The target is acylphosphatase from Magnoliopsida.

Target sequence: MFPSTSAAAPRLALTPRSVAAARRAMASGTTTPPPPSPPNPKAVRVVVKGRVQGVFFRDWTVETARALGLAGWVRNRRDGTVEALLSGEPSKVDEMVSRRLPVGPPAAAVTAVLPSPADPVDPAEGFSRKPTA

Starting nanobody, numbered sequentially along the chain: EVQLVESGGGLVQPGGSLTLSCAASGFTYDYYYNAWYRQAPGKKRELVAGILSSGSTHYMDSVKGRFTISRDNAKNSVYLQMNSLRAEDTAVYYCARQDIPADPSIPLKYSWGQGTLVTVSS

Co-folded model of the target and the binder:
Amino acid sequence: MFPSTSAAAPRLALTPRSVAAARRAMASGTTTPPPPSPPNPKAVRVVVKGRVQGVFFRDWTVETARALGLAGWVRNRRDGTVEALLSGEPSKVDEMVSRRLPVGPPAAAVTAVLPSPADPVDPAEGFSRKPTA
Amino acid sequence: EVQLVESGGGLVQPGGSLTLSCAASGFTYDYYYNAWYRQAPGKKRELVAGILSSGSTHYMDSVKGRFTISRDNAKNSVYLQMNSLRAEDTAVYYCARQDIPADPSIPLKYSWGQGTLVTVSS
């Protein structure tokens, strides 16, 4: 008699990066699996031009992206621009690019937001700052 | 809509201290940015200090080490502790807030208070 295999239900966040998603679920005290990744995620790399450094732009981007449920990163560039990778649900990526980034934090004066296509990342990676490049 | 009310301004001698308060009322979001701005007569409004809902802070260079921005979430309030005040700090100080909604149908909005006057004079 072979033992019955009772594998946990597959979760889209069970890749090597799923540890953060599982830890969030365990912190909430739930027995349910973490939410799955969006079925057709979108990702863009953006370059933001203007008066965008020294004005909290990176930390503001982290807070805004997290509010929209996006994964990725943001960093200052040595040429005075801000660069970001934005990954997640297409409508939320579009909102970030078209409505949020052009506004920025109160001290910023954005003159351009220049997107280009990028590869999506696992939403369990969250959204963070990267060192200046 | 968020309403902001500043208080704590007044007349103070150089080297003195003041604490400005900014109370928010109305609907609030979990993610937001608060800042203090100031405007002296004949000058452009400038950012003094900012704080994110995460607690990250930023200061203009001329106030670093003298001013401290802080937040009390239970009171929906943001404070600016101003120490070692100088005549150049004389201005109307404005509280500003940007709410960062997750719902894409809700636009970003800046809310501003009416301002509170700080006068640093011997």

All structures and binding effects here are computed rather than measured, and may be mistaken.

## Mutant 1: Gly50Arg

Gly50Arg, in CDR2, is inferior by the score to its parent, the starting nanobody. The glycine has no consistent contact with the target, and with arginine the nanobody cannot be placed reliably. There is probably too little room here for so long a side chain.

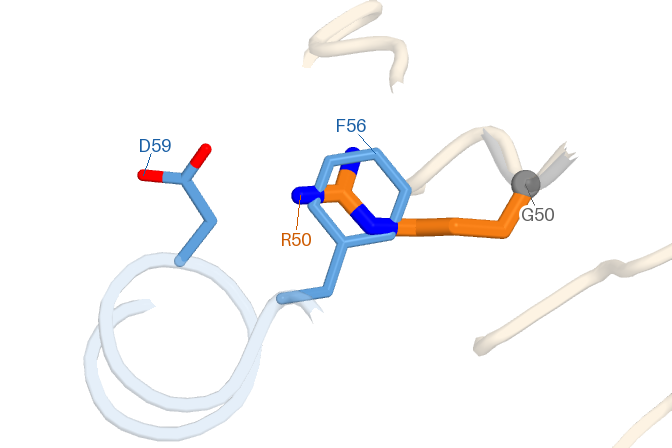
Gly50Arg overlaid on the parent's pose, with the old residue gray, the new one orange, and target Phe56 and Asp59 blue. Here and below, any dashes link polar atoms that lie close in one sampled model; a bond that most other predictions lack is treated as absent in the text.

## Mutant 2: Tyr31Asp

The CDR1 substitution Tyr31Asp also gives an inferior score. The parent's tyrosine lies against Arg66 and Ala67 on a target helix, whereas the mutant has no dependable pose. Aspartate might seem a good partner for that arginine, but its charge apparently cannot replace the ring's broad packing surface.

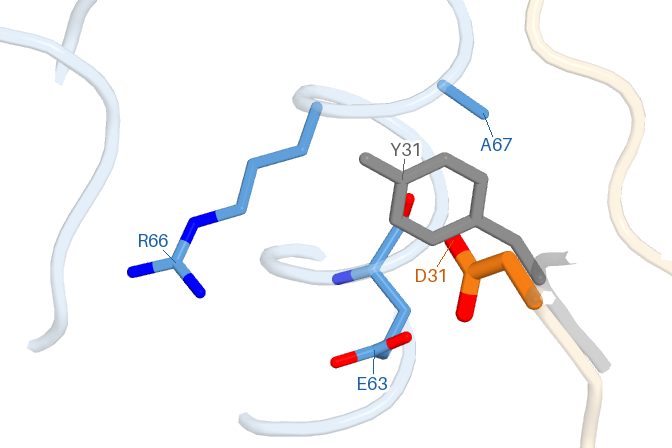
Tyr31Asp overlaid on the parent's pose, beside target Glu63, Arg66 and Ala67.

## Mutant 3: Pro104Arg

With Pro104Arg in CDR3, the score is inferior to the parent's. The proline rests on target Glu95, and although arginine could in principle pair with that acid, the modelled complex becomes uncertain. Proline's restraint on the loop may matter more than a complementary charge.

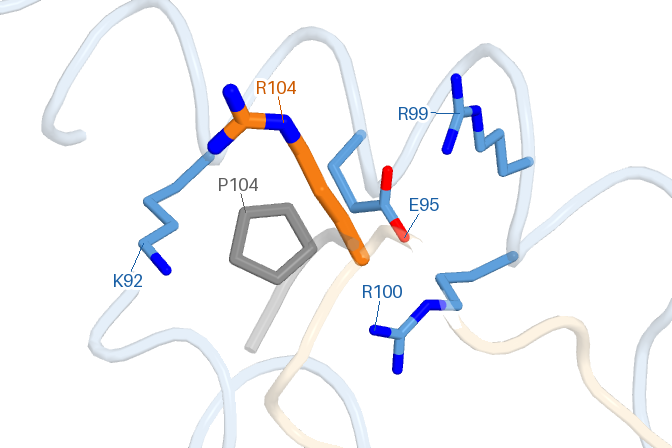
Pro104Arg with target Lys92, Glu95, Arg99 and Arg100.

## Mutant 4: Ala102Leu, Asp103Gly, Tyr110Arg

Together, the CDR3 substitutions Ala102Leu, Asp103Gly and Tyr110Arg are inferior by the score. In the parent, the Ala102 backbone hydrogen-bonds to target Lys92, and Asp103 only grazes target Arg100. Tyr110 packs against target Pro106 and hydrogen-bonds to the backbone of target Gly104. No convincing pose emerges for the mutant. Losing the tyrosine is a plausible cause, but the three effects cannot be separated.

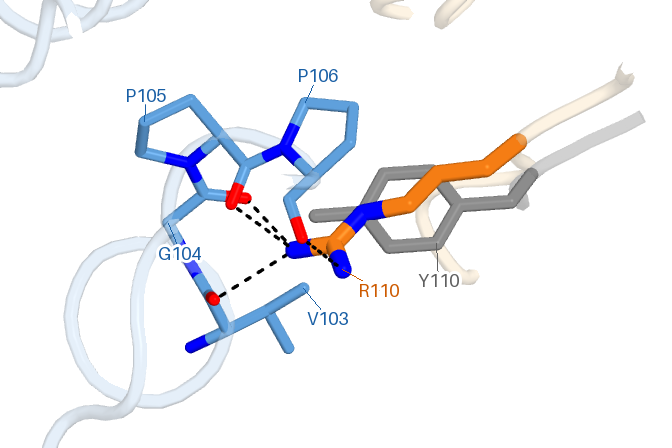
Tyr110Arg beside target Val103, Gly104, Pro105 and Pro106.

## Mutant 5: Tyr31Asp, Ser56Asp, Tyr110Leu

Combining Tyr31Asp, Ser56Asp and Tyr110Leu, one in each CDR, yields an inferior score. Two rings that lie on the target are removed, and the binding geometry is left unresolved. Binder Ser56 brushes target Phe56 and Asp59, so an aspartate there might be repelled. Tyr31Asp is already unfavorable alone, however, so we learn little about the other two.

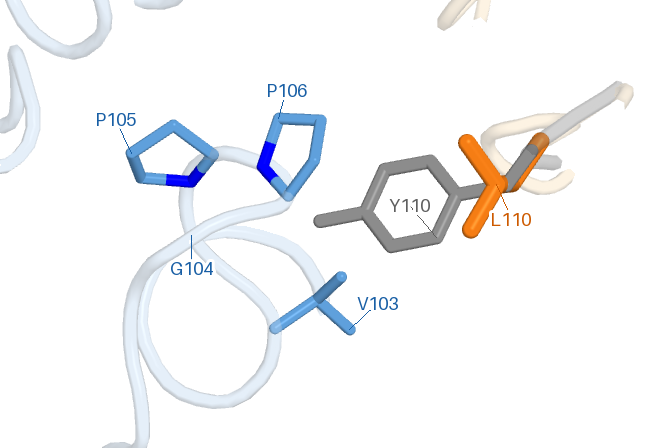
Tyr110Leu overlaid on the parent's pose, near target Gly104 and Pro106.

## Mutant 6: Tyr31Phe, Ser56Asp, Tyr110Trp

The mutant carrying Tyr31Phe, Ser56Asp and Tyr110Trp is inferior by the score. Both tyrosine sites stay aromatic, yet no trustworthy pose results. The cost could come from a lost hydroxyl, the larger ring by target Pro106, or the new acid near target Asp59.

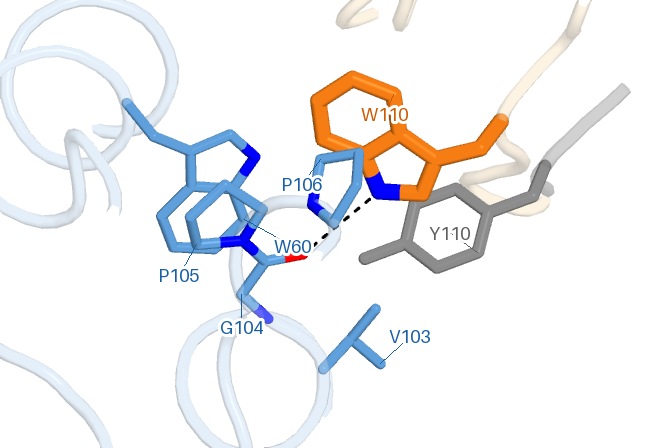
Tyr110Trp with target Trp60 and the stretch from Val103 to Pro106.

## Mutant 7: Ser105Gly

Ser105Gly, in CDR3, is far superior by the score and becomes the new parent. The serine has no lasting contact, whereas the glycine backbone hydrogen-bonds to target Glu95 and Arg99. Other contacts appear too: backbone hydrogen bonds from binder Asp103 to target Arg100 and from binder Ser53 to target Glu63, and packing of binder Ile100 against that same glutamate. Glycine allows backbone angles that other residues disfavor, which probably lets the loop settle against the target helix.

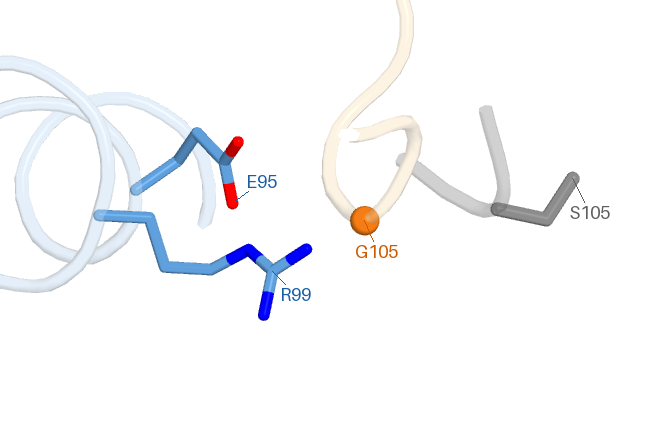
Ser105Gly by target Glu95 and Arg99, with the old binder overlaid on the new pose.

## Mutant 8: Phe27Val

Phe27Val, in CDR1, leaves the score about level with the new parent's and is not kept. Neither side chain holds a steady contact with the target. The pose moves, but the ring seems dispensable for predicted binding.

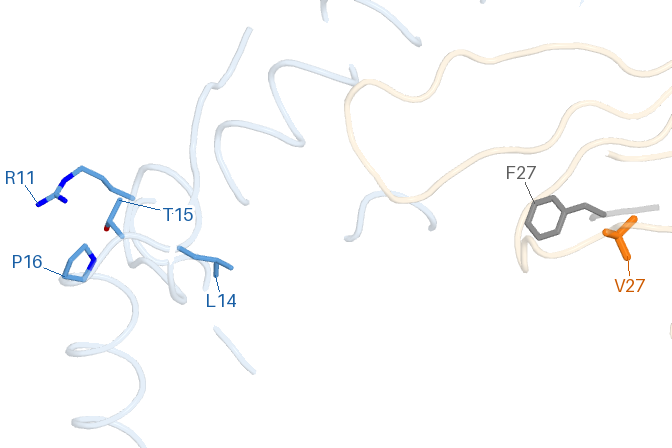
Phe27Val with target Arg11, Leu14, Thr15 and Pro16.

## Mutant 9: Leu108Arg

By the score, Leu108Arg in CDR3 is far inferior. The parent's leucine nestles against target Trp60, Arg100 and Val103, and the mutant has no well-defined pose. Arginine would bring a charge onto a largely nonpolar patch, next to another positive side chain, which likely explains the loss.

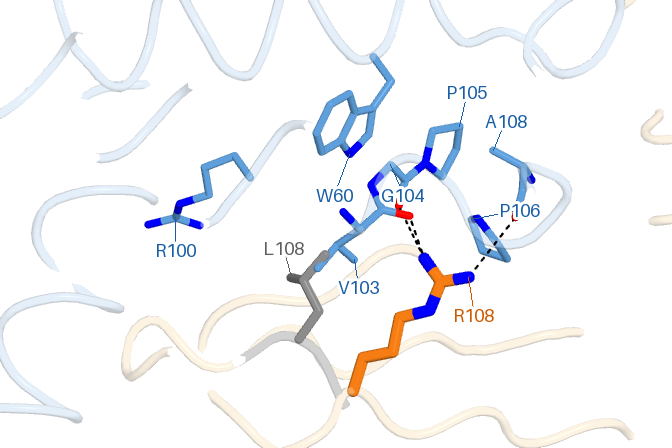
Leu108Arg among target Trp60, Arg100, Val103 and neighboring residues.

## Mutant 10: Phe27Tyr

Phe27Tyr is roughly equivalent by the score, and the parent stays. Like phenylalanine, tyrosine makes no persistent target contact. Together with the valine result, this suggests that the interface asks little of this CDR1 position.

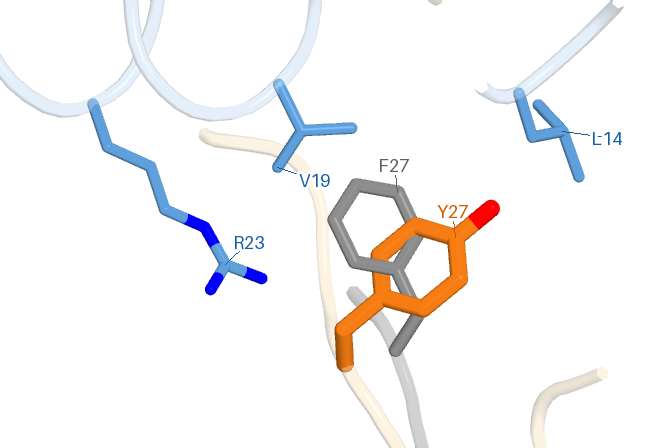
Phe27Tyr with target Leu14, Val19 and Arg23, the old binder overlaid on the new pose.

## Mutant 11: Tyr29Leu, Gly105Trp, Tyr110Leu

Tyr29Leu in CDR1, joined by Gly105Trp and Tyr110Leu in CDR3, gives a far inferior score. In the parent, Tyr29 has no stable target contact, Gly105 bonds through its backbone to target Glu95 and Arg99, and Tyr110 leans on target Pro106. The mutant cannot be positioned with confidence. Tryptophan in place of glycine is an obvious suspect, though either leucine could contribute.

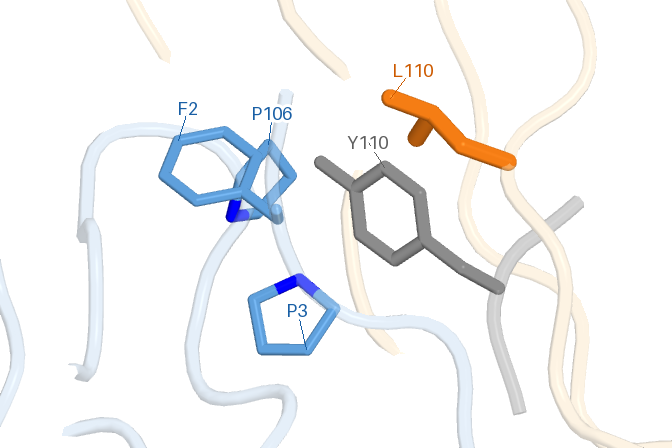
Tyr110Leu with target Phe2, Pro3 and Pro106.

## Mutant 12: Gly105Glu

On its own, Gly105Glu is far inferior by the score. The parent's arrangement, with backbone bonds to target Glu95 and Arg99, gives way to an uncertain pose. Repulsion from Glu95 may play a part, but neutral serine also trails glycine, so the simpler inference is that this CDR3 position is best without a side chain.

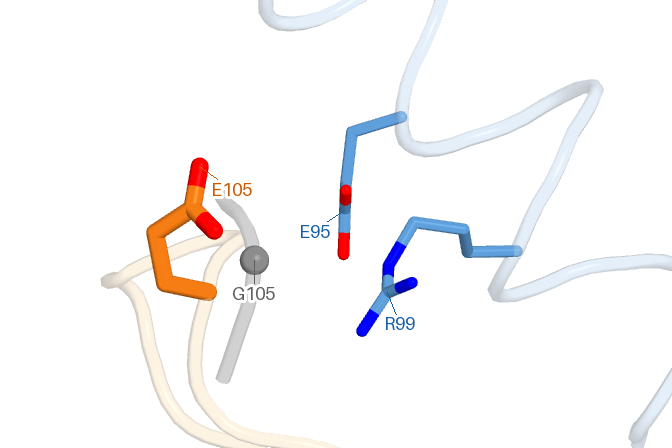
Gly105Glu overlaid on the parent's pose, next to target Glu95 and Arg99.

## Mutant 13: Tyr33Asn

The score for Tyr33Asn, in CDR1, is far inferior to the parent's. Tyrosine packs against target Phe56 and Pro106, and with asparagine no reliable complex is predicted. A short polar amide is probably a poor cover for these two nonpolar residues.

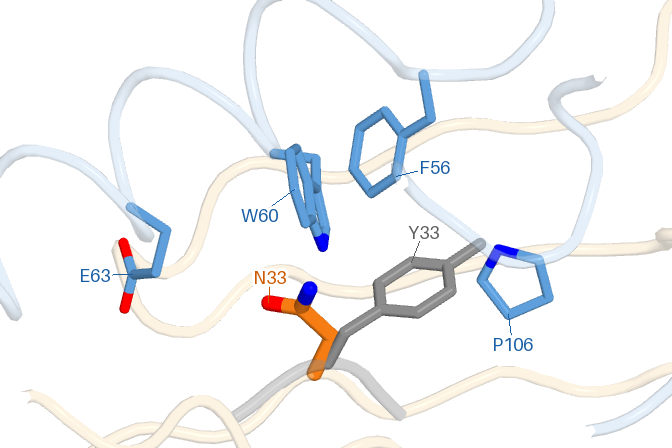
Tyr33Asn overlaid on the parent's pose, with target Phe56, Trp60, Glu63 and Pro106.

## Mutant 14: Tyr33Ile

Tyr33Ile scores about on a par with the parent and is not carried forward. Isoleucine keeps the contact with target Phe56 but trades target Pro106 for Trp60. The nanobody shifts, and its Ser53 loses the backbone hydrogen bond to target Glu63. Nonpolar bulk appears to suffice here, even without a ring.

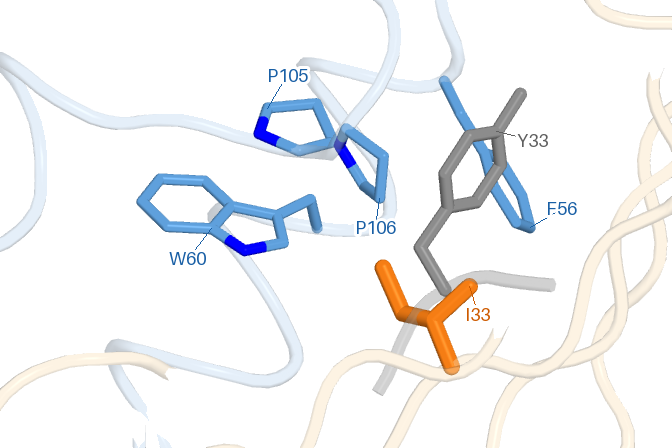
Tyr33Ile with target Phe56, Trp60, Pro105 and Pro106.

## Mutant 15: Tyr29Val

Tyr29Val proves far inferior by the score. The tyrosine has no regular partner on the target, yet the mutant lacks a credible pose, so the contacts do not explain this result. The ring may support the shape of CDR1.

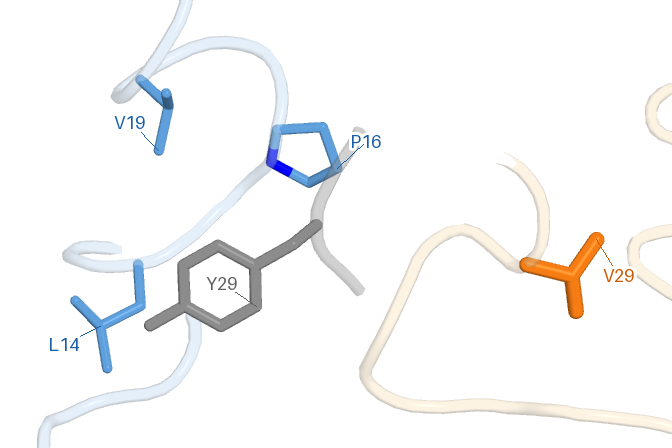
Tyr29Val overlaid on the parent's pose, with target Leu14, Pro16 and Val19.

## Mutant 16: Tyr33Leu

Tyr33Leu is superior by the score and joins Ser105Gly in the parent. Leucine touches the same target residues as tyrosine, Phe56 and Pro106, so no new partner accounts for the gain. Shape is a plausible reason: the site seems to need a hydrophobic residue, and leucine may fit more comfortably than the larger tyrosine or the beta-branched isoleucine.

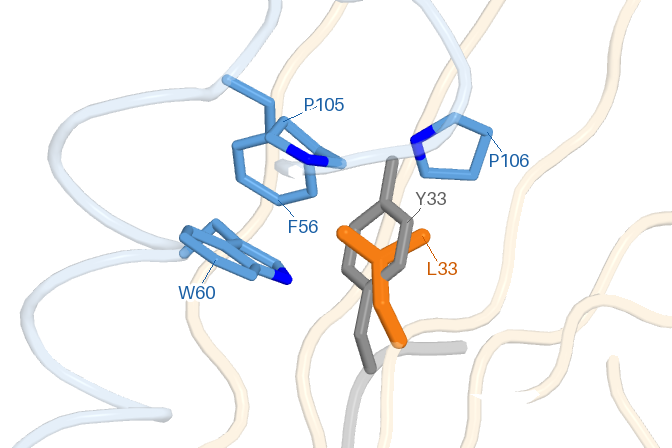
Tyr33Leu with target Phe56, Trp60, Pro105 and Pro106.

## Mutant 17: Ile100Gln

Against this parent, Ile100Gln in CDR3 has a far inferior score. Isoleucine packs against target Glu63 and Thr64, while glutamine hydrogen-bonds to Thr64 in an altered pose. Binder Leu47 gains contact with target Phe56, and binder Gly105 gains a backbone bond to target Arg99. However, binder Tyr31 loses its packing on target Glu63, Arg66 and Ala67. The new contacts apparently do not repay what is lost along that helix.

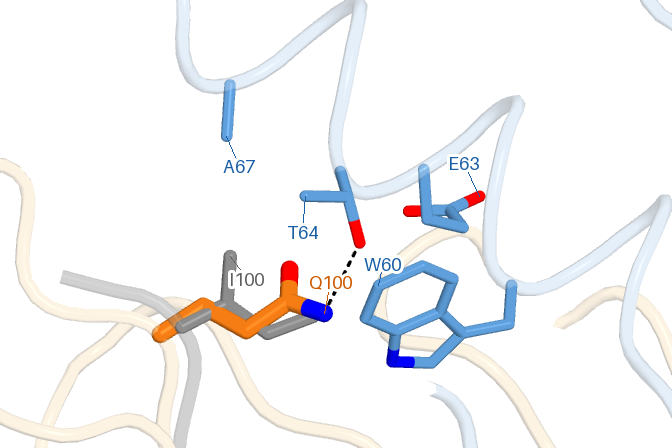
Ile100Gln with target Trp60, Glu63, Thr64 and Ala67, the old binder overlaid on the new pose.

## Mutant 18: Gly50Ala, Ile51Arg, Ser54Arg

The CDR2 combination of Gly50Ala, Ile51Arg and Ser54Arg is superior by the score, and all three are kept. Ala50 packs against target Phe56, which glycine only skims, while Arg51 stays as marginal to that ring as isoleucine. Arg54 retains the backbone hydrogen bond to target Glu63 and replaces serine's side-chain bond with packing on target Glu63 and Arg66, despite the latter's like charge.

The pose also shifts. Binder Ser56 now packs against target Phe56, binder Pro104 meets target Ser91, and the backbone of binder Ile106 bonds to target Arg100. Binder Tyr37 and Tyr110 both leave target Pro106. Better coverage of target Phe56 may underlie the gain, but no single substitution can be credited.

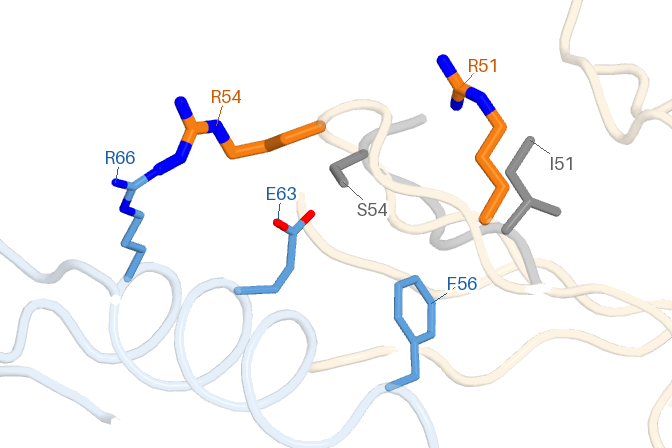
Ser54Arg and Ile51Arg with target Phe56, Glu63 and Arg66.

## The final design and the target's preferences

Mutant 18 is the best design overall, carrying Tyr33Leu, Gly50Ala, Ile51Arg, Ser54Arg and Ser105Gly. It is far superior to the starting nanobody by the score, and its interface is predicted with confidence.

Final sequence: EVQLVESGGGLVQPGGSLTLSCAASGFTYDYYLNAWYRQAPGKKRELVAARLSRGSTHYMDSVKGRFTISRDNAKNSVYLQMNSLRAEDTAVYYCARQDIPADPGIPLKYSWGQGTLVTVSS

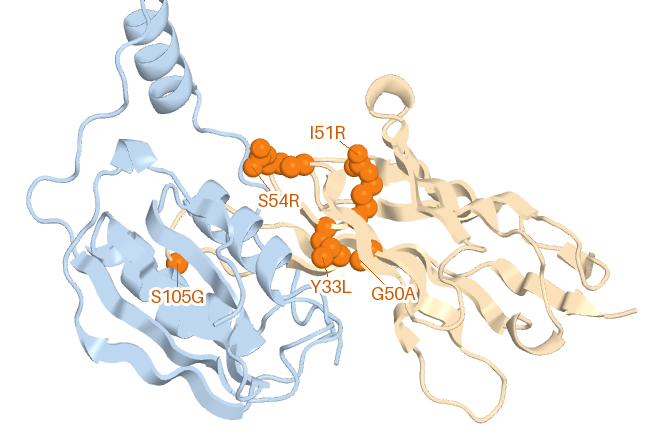
The final complex, with the target pale blue, the binder pale orange and the side chains that differ from the start as orange spheres.

The predictions favor nonpolar cover for target Phe56, supplied by binder Leu33, Ala50 and Leu52. Along the target helix from Asp59 to Ala67, they favor a ring at binder position 31 and a hydrophobic side chain at 100, while binder Ser53 and Gln98 hydrogen-bond to target Glu63 and Trp60, respectively. Target Lys92, Glu95 and Arg100 are met largely by the CDR3 backbone, with proline preferred at binder position 104 and glycine, the clearest single gain, at 105. Binder Leu108 covers target Arg100 and Val103. Binder Tyr110, which ends up by the target's N-terminus, is replaced only in combinations, so its own importance is unsettled.

On the binder, the predictions disfavor arginine at positions 50, 104 and 108, acids at 31 and 105, and polar amides at 33 and 100. Position 27 tolerates both substitutions tried, but Tyr29 is best retained despite lacking a steady contact. Although this target surface carries many charges, the models favor fitted packing and backbone hydrogen bonds over charges introduced at their expense.